# Working through a nanobody interface with HPr

The target is the phosphocarrier protein HPr from Vallitalea, and the binder is a nanobody (VHH) of 126 residues. Every structure and binding effect described here is computed; none has been measured.

Target sequence: MLMKSFIIRAETGLHARPATLFINKSKEFSSEIKVIKNKKEADGKKFLQVLSLGVLKDDLIYLKINGNDEKEAMSALEKLIINNFAV

Starting design: QVQLVESGGGLVQAGGSLRLSCAASGNTSNIGAMGWYRQTPGSQRELVATILVIGGVFAGNTNYVDSVKGRFTISGDNAKNTVYLQMSSLKPEDTAVYYCNLIKEDPITGFLIEYWGQGTQVTVSS

Residues are numbered sequentially along each chain, not by an antibody scheme. Mutations are always in the binder, and each round is compared with the working design, the best one so far.

The starting design lays CDR3 against the target's helices. Binder Leu112 rests against target Thr20, Ile23 and Phe47, with a backbone hydrogen bond to target Asn24. Binder Glu105 forms a salt bridge with target Lys27, and binder Glu114 hydrogen-bonds to target Thr20 and the backbone of Arg17. CDR2 meets target His15, Leu51 and Ser52, while the framework covers the target loop bearing Glu11, Thr12 and Ala16.

## Round 1

Do G32W, I103Q and L112Y together make the binder–target association less stable?

Prediction: Yes, much less stable. No reliable pose emerges. Binder Gly32, in CDR1, grazes target Phe47 and Leu48, while CDR3's Ile103 meets target Ala16 and Leu112 lies against Thr20, Ile23 and Phe47 of HPr. Two bulky rings and a polar amide may suit these largely nonpolar surfaces poorly, but their effects cannot be separated.

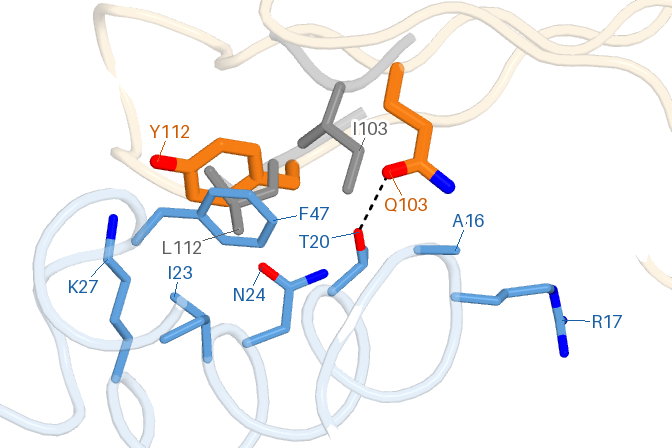
L112Y and I103Q near target Ala16, Thr20, Ile23 and Phe47, with old side chains gray, new ones orange and target residues blue. Here and below, any dashes link polar atoms that lie close in one sampled model; the text goes by what most predictions agree on, which may be fewer bonds.

## Round 2

Would the A33G, L112Y, E114I variant be a stronger or a weaker candidate for binding?

Prediction: Far weaker, it seems. The complex cannot be modelled with confidence. A33G removes a CDR1 methyl group near target Phe47 and Leu51, and isoleucine lacks the side-chain hydrogen bonding of binder Glu114. Tyrosine appears at 112 again, but never alone, so its share is unknown.

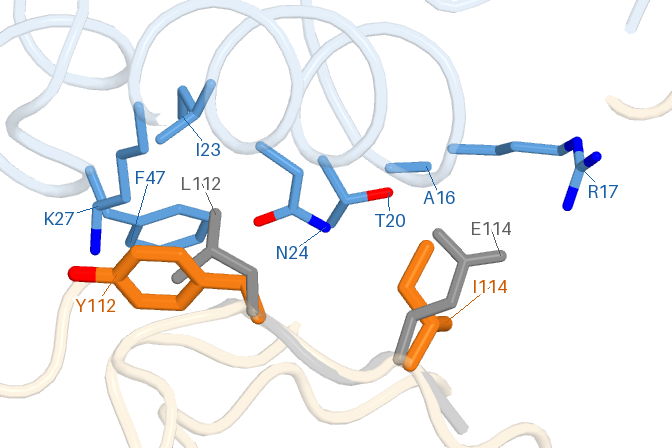
L112Y and E114I beside target Arg17, Thr20, Ile23 and Phe47.

## Round 3

Is E114W a neutral change as far as binding goes?

Prediction: No, it is highly detrimental. This mutation alone leaves the pose uncertain. The binder's glutamate accepts hydrogen bonds from target Thr20 and the Arg17 backbone. Tryptophan's large ring cannot play that role, which suggests that the site wants a slender hydrogen-bond acceptor.

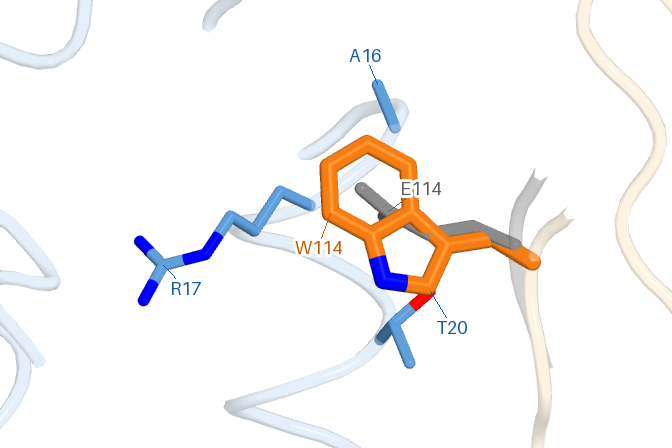
E114W with target Ala16, Arg17 and Thr20.

## Round 4

Would you expect T50Y, F111E and L112M to destabilise the complex?

Prediction: Yes, the complex is likely destabilised. In CDR2, Tyr50 keeps threonine's contact with target His15 and adds hydrogen bonds to it and to the target's Leu51 backbone. Binder Met112 preserves leucine's contacts, and Ile103 reaches target Thr20. However, binder Glu111 only brushes target Asn24, where phenylalanine lay against both Asn24 and Lys27. That loss may outweigh the gains, though no mutation is isolated.

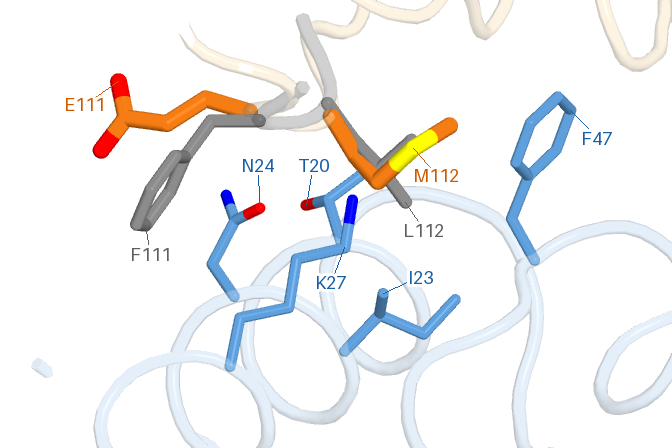
L112M and F111E facing target Thr20, Ile23, Asn24, Lys27 and Phe47.

## Round 5

Do G32P and A33S make the association less stable?

Prediction: Yes, by a wide margin. No dependable binding arrangement is found. The original CDR1 residues make only glancing contact with target Phe47, Leu48 and Leu51, so lost contacts explain little. Proline may distort the loop, or serine's hydroxyl may sit poorly beside these hydrophobic groups.

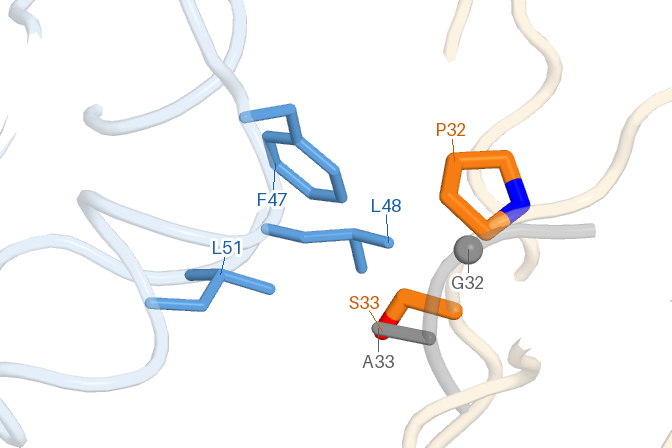
G32P and A33S near target Phe47, Leu48 and Leu51.

## Round 6

Would G110D give a stronger or a weaker candidate for binding?

Prediction: Neither; it seems about equivalent. This CDR3 position hydrogen-bonds to target Lys27 through its backbone, which aspartate does equally well. The added negative charge forms no salt bridge, and a new hydrogen bond from binder Asn61 to target Ser52 brings no clear gain. The starting design remains the working design.

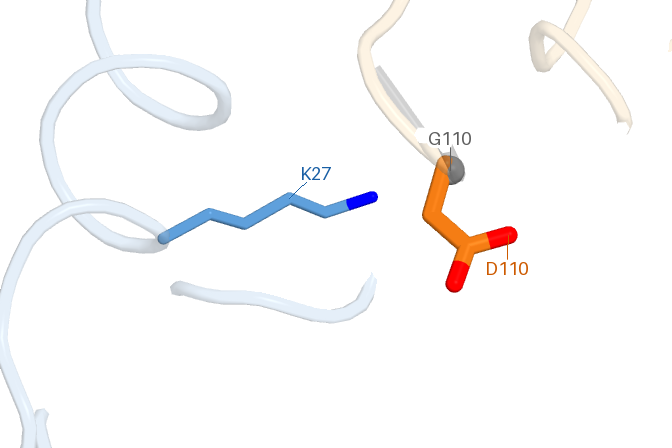
G110D next to target Lys27.

## Round 7

Is T50L neutral for binding?

Prediction: No, it is very harmful. The nanobody can no longer be placed reliably. Binder Thr50 sits against target His15. Since the larger tyrosine retains a pose in round 4, bulk alone is an unlikely cause. Threonine and tyrosine both carry a hydroxyl, so a purely nonpolar group may be unwelcome here.

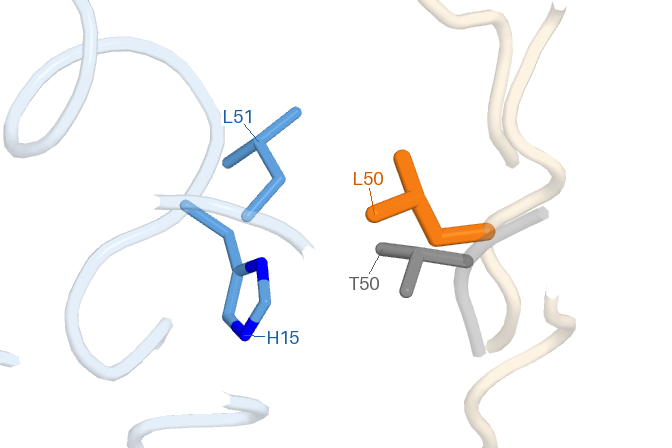
T50L with target His15 and Leu51.

## Round 8

Would you expect G110T and F111R to destabilise the complex?

Prediction: No, the complex is likely stabilised. Binder Thr110 keeps the backbone bond to target Lys27. Binder Arg111 stays against target Asn24 but gives up phenylalanine's contact with Lys27, and binder Ile103 gains target Thr20. Polar side chains may suit this polar stretch of helix, although the contacts do not clearly explain the gain. Both mutations enter the working design.

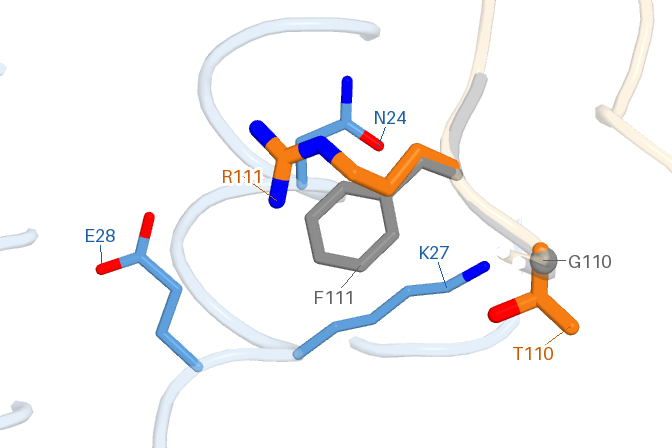
F111R and G110T alongside target Asn24, Lys27 and Glu28.

## Round 9

Does L112V make the association less stable?

Prediction: No, it becomes much more stable. Valine keeps leucine's contacts with target Thr20, Ile23 and Phe47, and the backbone bond to Asn24. Elsewhere, binder Ile103 now reaches target Phe47 and Leu51, and framework Leu47 reaches target Leu56. The shorter hydrophobic side chain probably lets the surfaces settle closer together. L112V is carried forward.

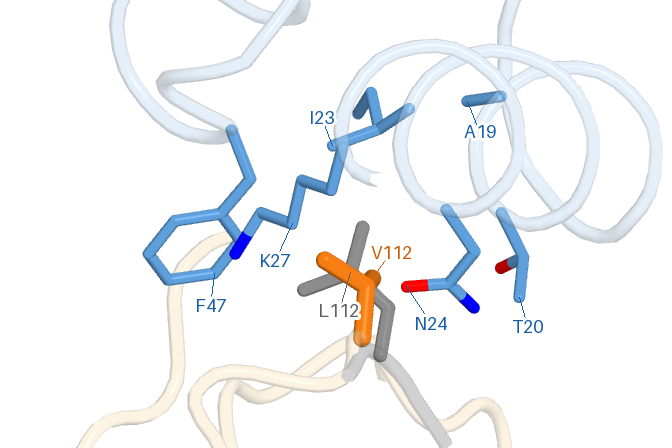
L112V among target Thr20, Ile23, Asn24 and Phe47.

## Round 10

Would the V53W, N101I, R111H variant be a stronger or a weaker candidate for binding?

Prediction: Much weaker, it seems. Its placement on HPr is unresolved. CDR2's Val53 skims target Leu48, CDR3's Asn101 meets target Ala16, and binder Arg111 meets target Asn24. Added bulk, a lost amide or a shorter reach could each matter.

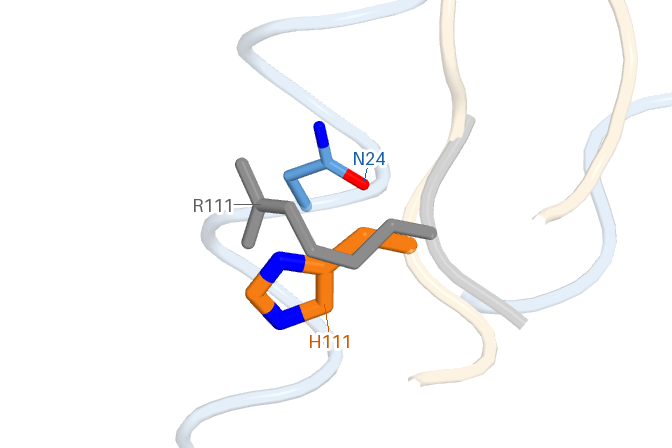
R111H beside target Asn24.

## Round 11

Is A33F a neutral change for binding?

Prediction: No, it is detrimental. Where alanine only grazes target Leu51, the ring lies against target Leu51 and Ser52. Yet binder Leu52 loses its contacts with those same residues. Phenylalanine appears to displace a neighbour that already serves this surface well.

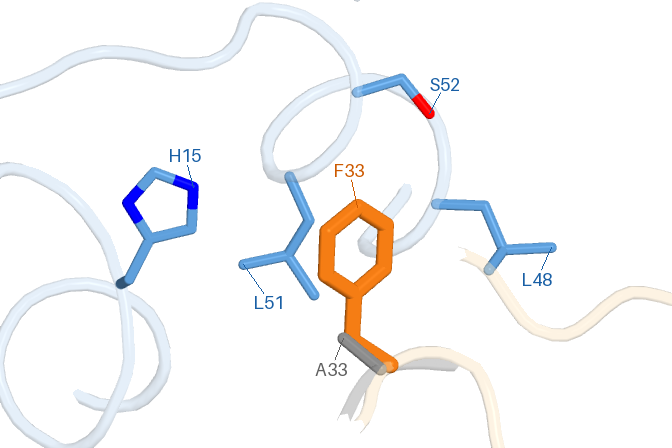
A33F with target His15, Leu48, Leu51 and Ser52.

## Round 12

Would you expect E105M to destabilise the complex?

Prediction: Yes, probably severely. No trustworthy pose remains. In the working design, binder Glu105 pairs with target Lys27 and leans on target Phe47. Methionine could offer nonpolar contact but has no charge, so the salt bridge is the likely missing ingredient.

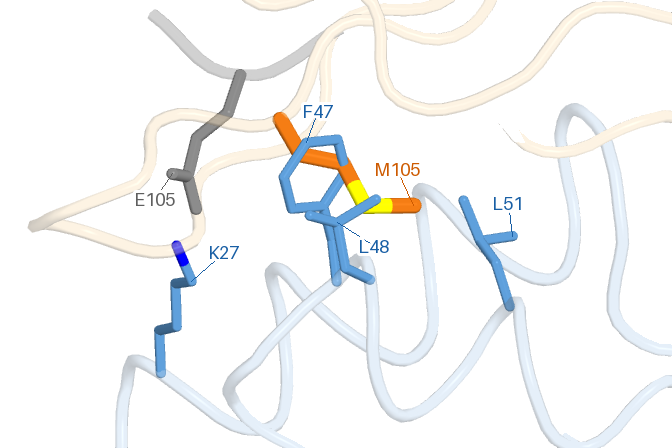
E105M laid onto the earlier design's pose, near target Lys27 and Phe47.

## Round 13

Do K104M, T110W and E114H make the association less stable?

Prediction: Yes, far less stable. The model settles on no convincing complex. Binder Lys104 hardly meets target Phe47, but Thr110 now hydrogen-bonds to target Lys27 through both backbone and side chain, and Glu114 bonds to the target's Arg17 backbone. Rings could disrupt either polar site. The change at 114 echoes round 3, though it is not isolated here.

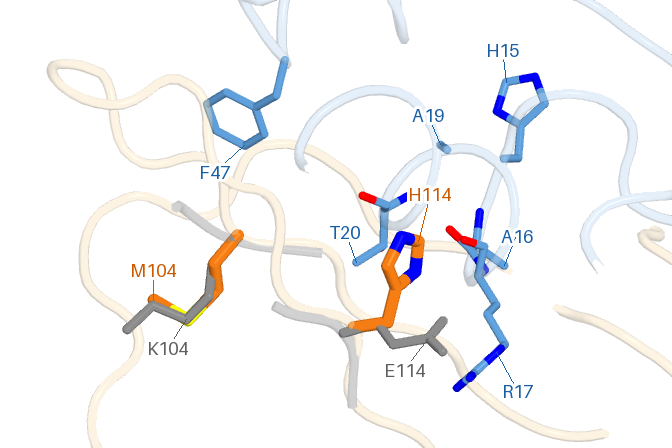
E114H and K104M laid onto the earlier design's pose, near target Arg17, Thr20 and Phe47.

## Round 14

Would the V53R, I103V, E114Q variant be a stronger or a weaker candidate for binding?

Prediction: Stronger, it seems. Binder Gln114 retains glutamate's contact and backbone-directed hydrogen bond with target Arg17, and also rests against target Thr20, so a charge appears unnecessary here. Binder Arg53, like valine, only skims target Leu48, while Val103 touches target Ala16, Phe47 and Leu51 more lightly than isoleucine. None can be credited individually, and all three join the working design.

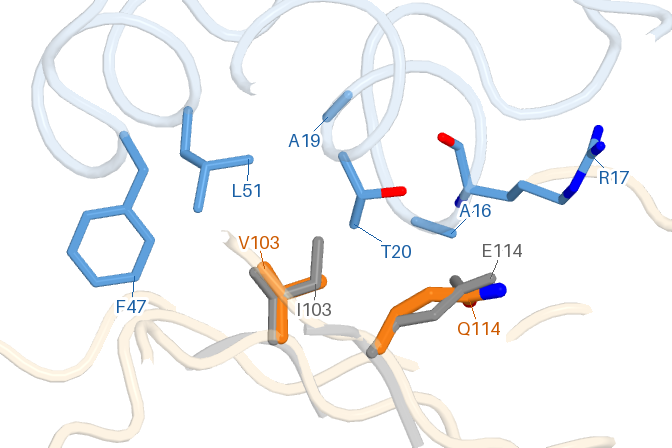
I103V and E114Q with target Ala16, Arg17, Thr20, Phe47 and Leu51.

## Round 15

Are T50I, R111G and V112T together neutral for binding?

Prediction: No, they are strongly detrimental. The pose becomes doubtful. Isoleucine removes the hydroxyl near target His15, as leucine does in round 7. Glycine removes the side chain touching target Asn24, and threonine brings polarity to target Ile23 and Phe47. Any of these could contribute.

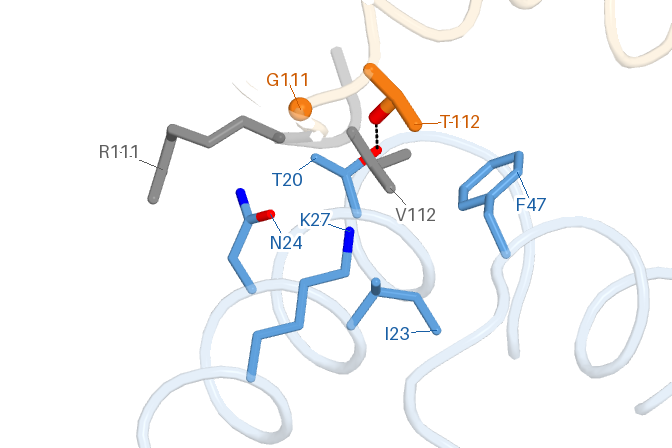
V112T and R111G facing target Thr20, Ile23, Asn24 and Phe47.

## Round 16

Would you expect N101L, V112I and Q114Y to destabilise the complex?

Prediction: Yes, most likely by a lot. No credible docked structure results. Leucine replaces a polar amide beside target Ala16, isoleucine enlarges the residue against target Ile23 and Phe47, and tyrosine replaces the amide bonded to the target's Arg17 backbone. Crowding is plausible, but its source is unclear.

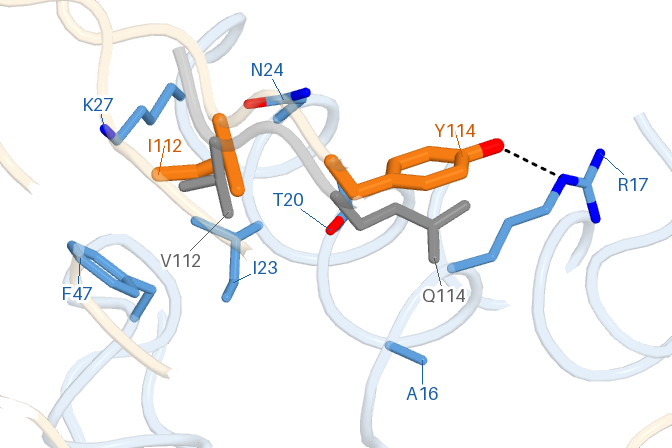
V112I and Q114Y near target Arg17, Thr20, Ile23 and Phe47.

## Round 17

Do N101L, K104L and R111S make the association less stable?

Prediction: Yes, much less stable. The binder's position is again uncertain. Binder Lys104 has only slight contact with target Phe47, and serine may not reach target Asn24 as arginine does. Every variant with a hydrophobic replacement for binder Asn101, beside target Ala16, fares badly, but each carries other mutations too.

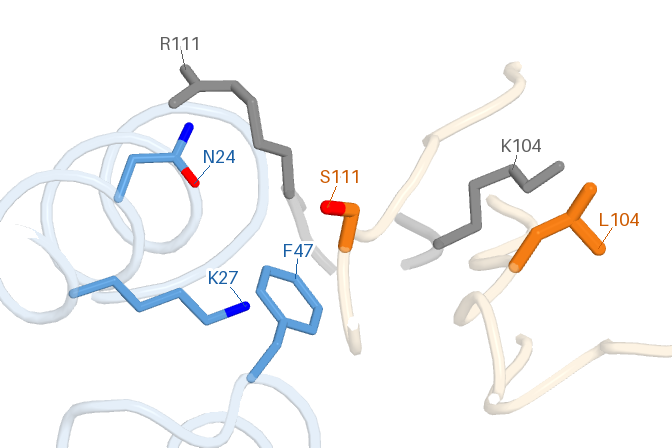
R111S and K104L with target Asn24, Lys27 and Phe47.

## The final design

The best design comes from round 14 and carries V53R, I103V, G110T, F111R, L112V and E114Q. Its interface is modelled with confidence, and it is predicted to bind far better than the starting design.

Final sequence: QVQLVESGGGLVQAGGSLRLSCAASGNTSNIGAMGWYRQTPGSQRELVATILRIGGVFAGNTNYVDSVKGRFTISGDNAKNTVYLQMSSLKPEDTAVYYCNLVKEDPITTRVIQYWGQGTQVTVSS

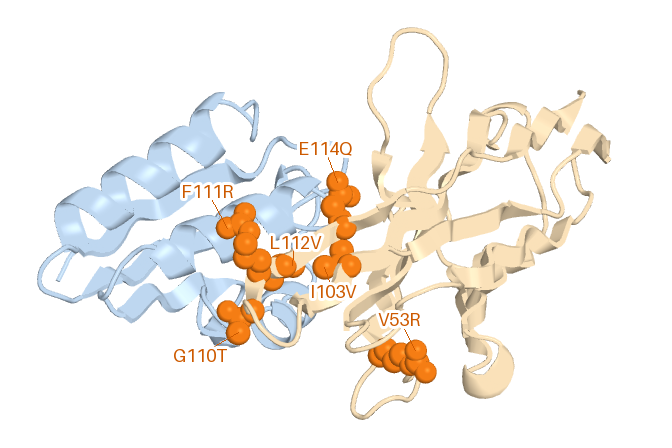
The whole final complex, with the target pale blue, the binder pale orange and side chains that differ from the start as orange spheres.

## What this target wants

The predictions favor a compact hydrophobic residue at binder position 112, against target Thr20, Ile23 and Phe47; valine gives the clearest single gain. They favor glutamate at 105 to pair with target Lys27, and glutamine or glutamate at 114 to accept a hydrogen bond from the target's Arg17 backbone. Binder Thr110 and Arg111 work as a pair beside target Lys27 and Asn24.

The supporting contacts stay in place: binder Leu52 against target Leu51 and Ser52, binder Tyr37, Asn101 and Trp116 around target Ala16, and the backbone bond from binder Leu47 to target Glu11.

The predictions argue against tryptophan at binder position 114, an uncharged methionine at 105, leucine in place of Thr50, and a ring at 33 that displaces Leu52. Warnings against tyrosine at 112 or hydrophobic residues at 101 are less certain, because those mutations appear only in combinations.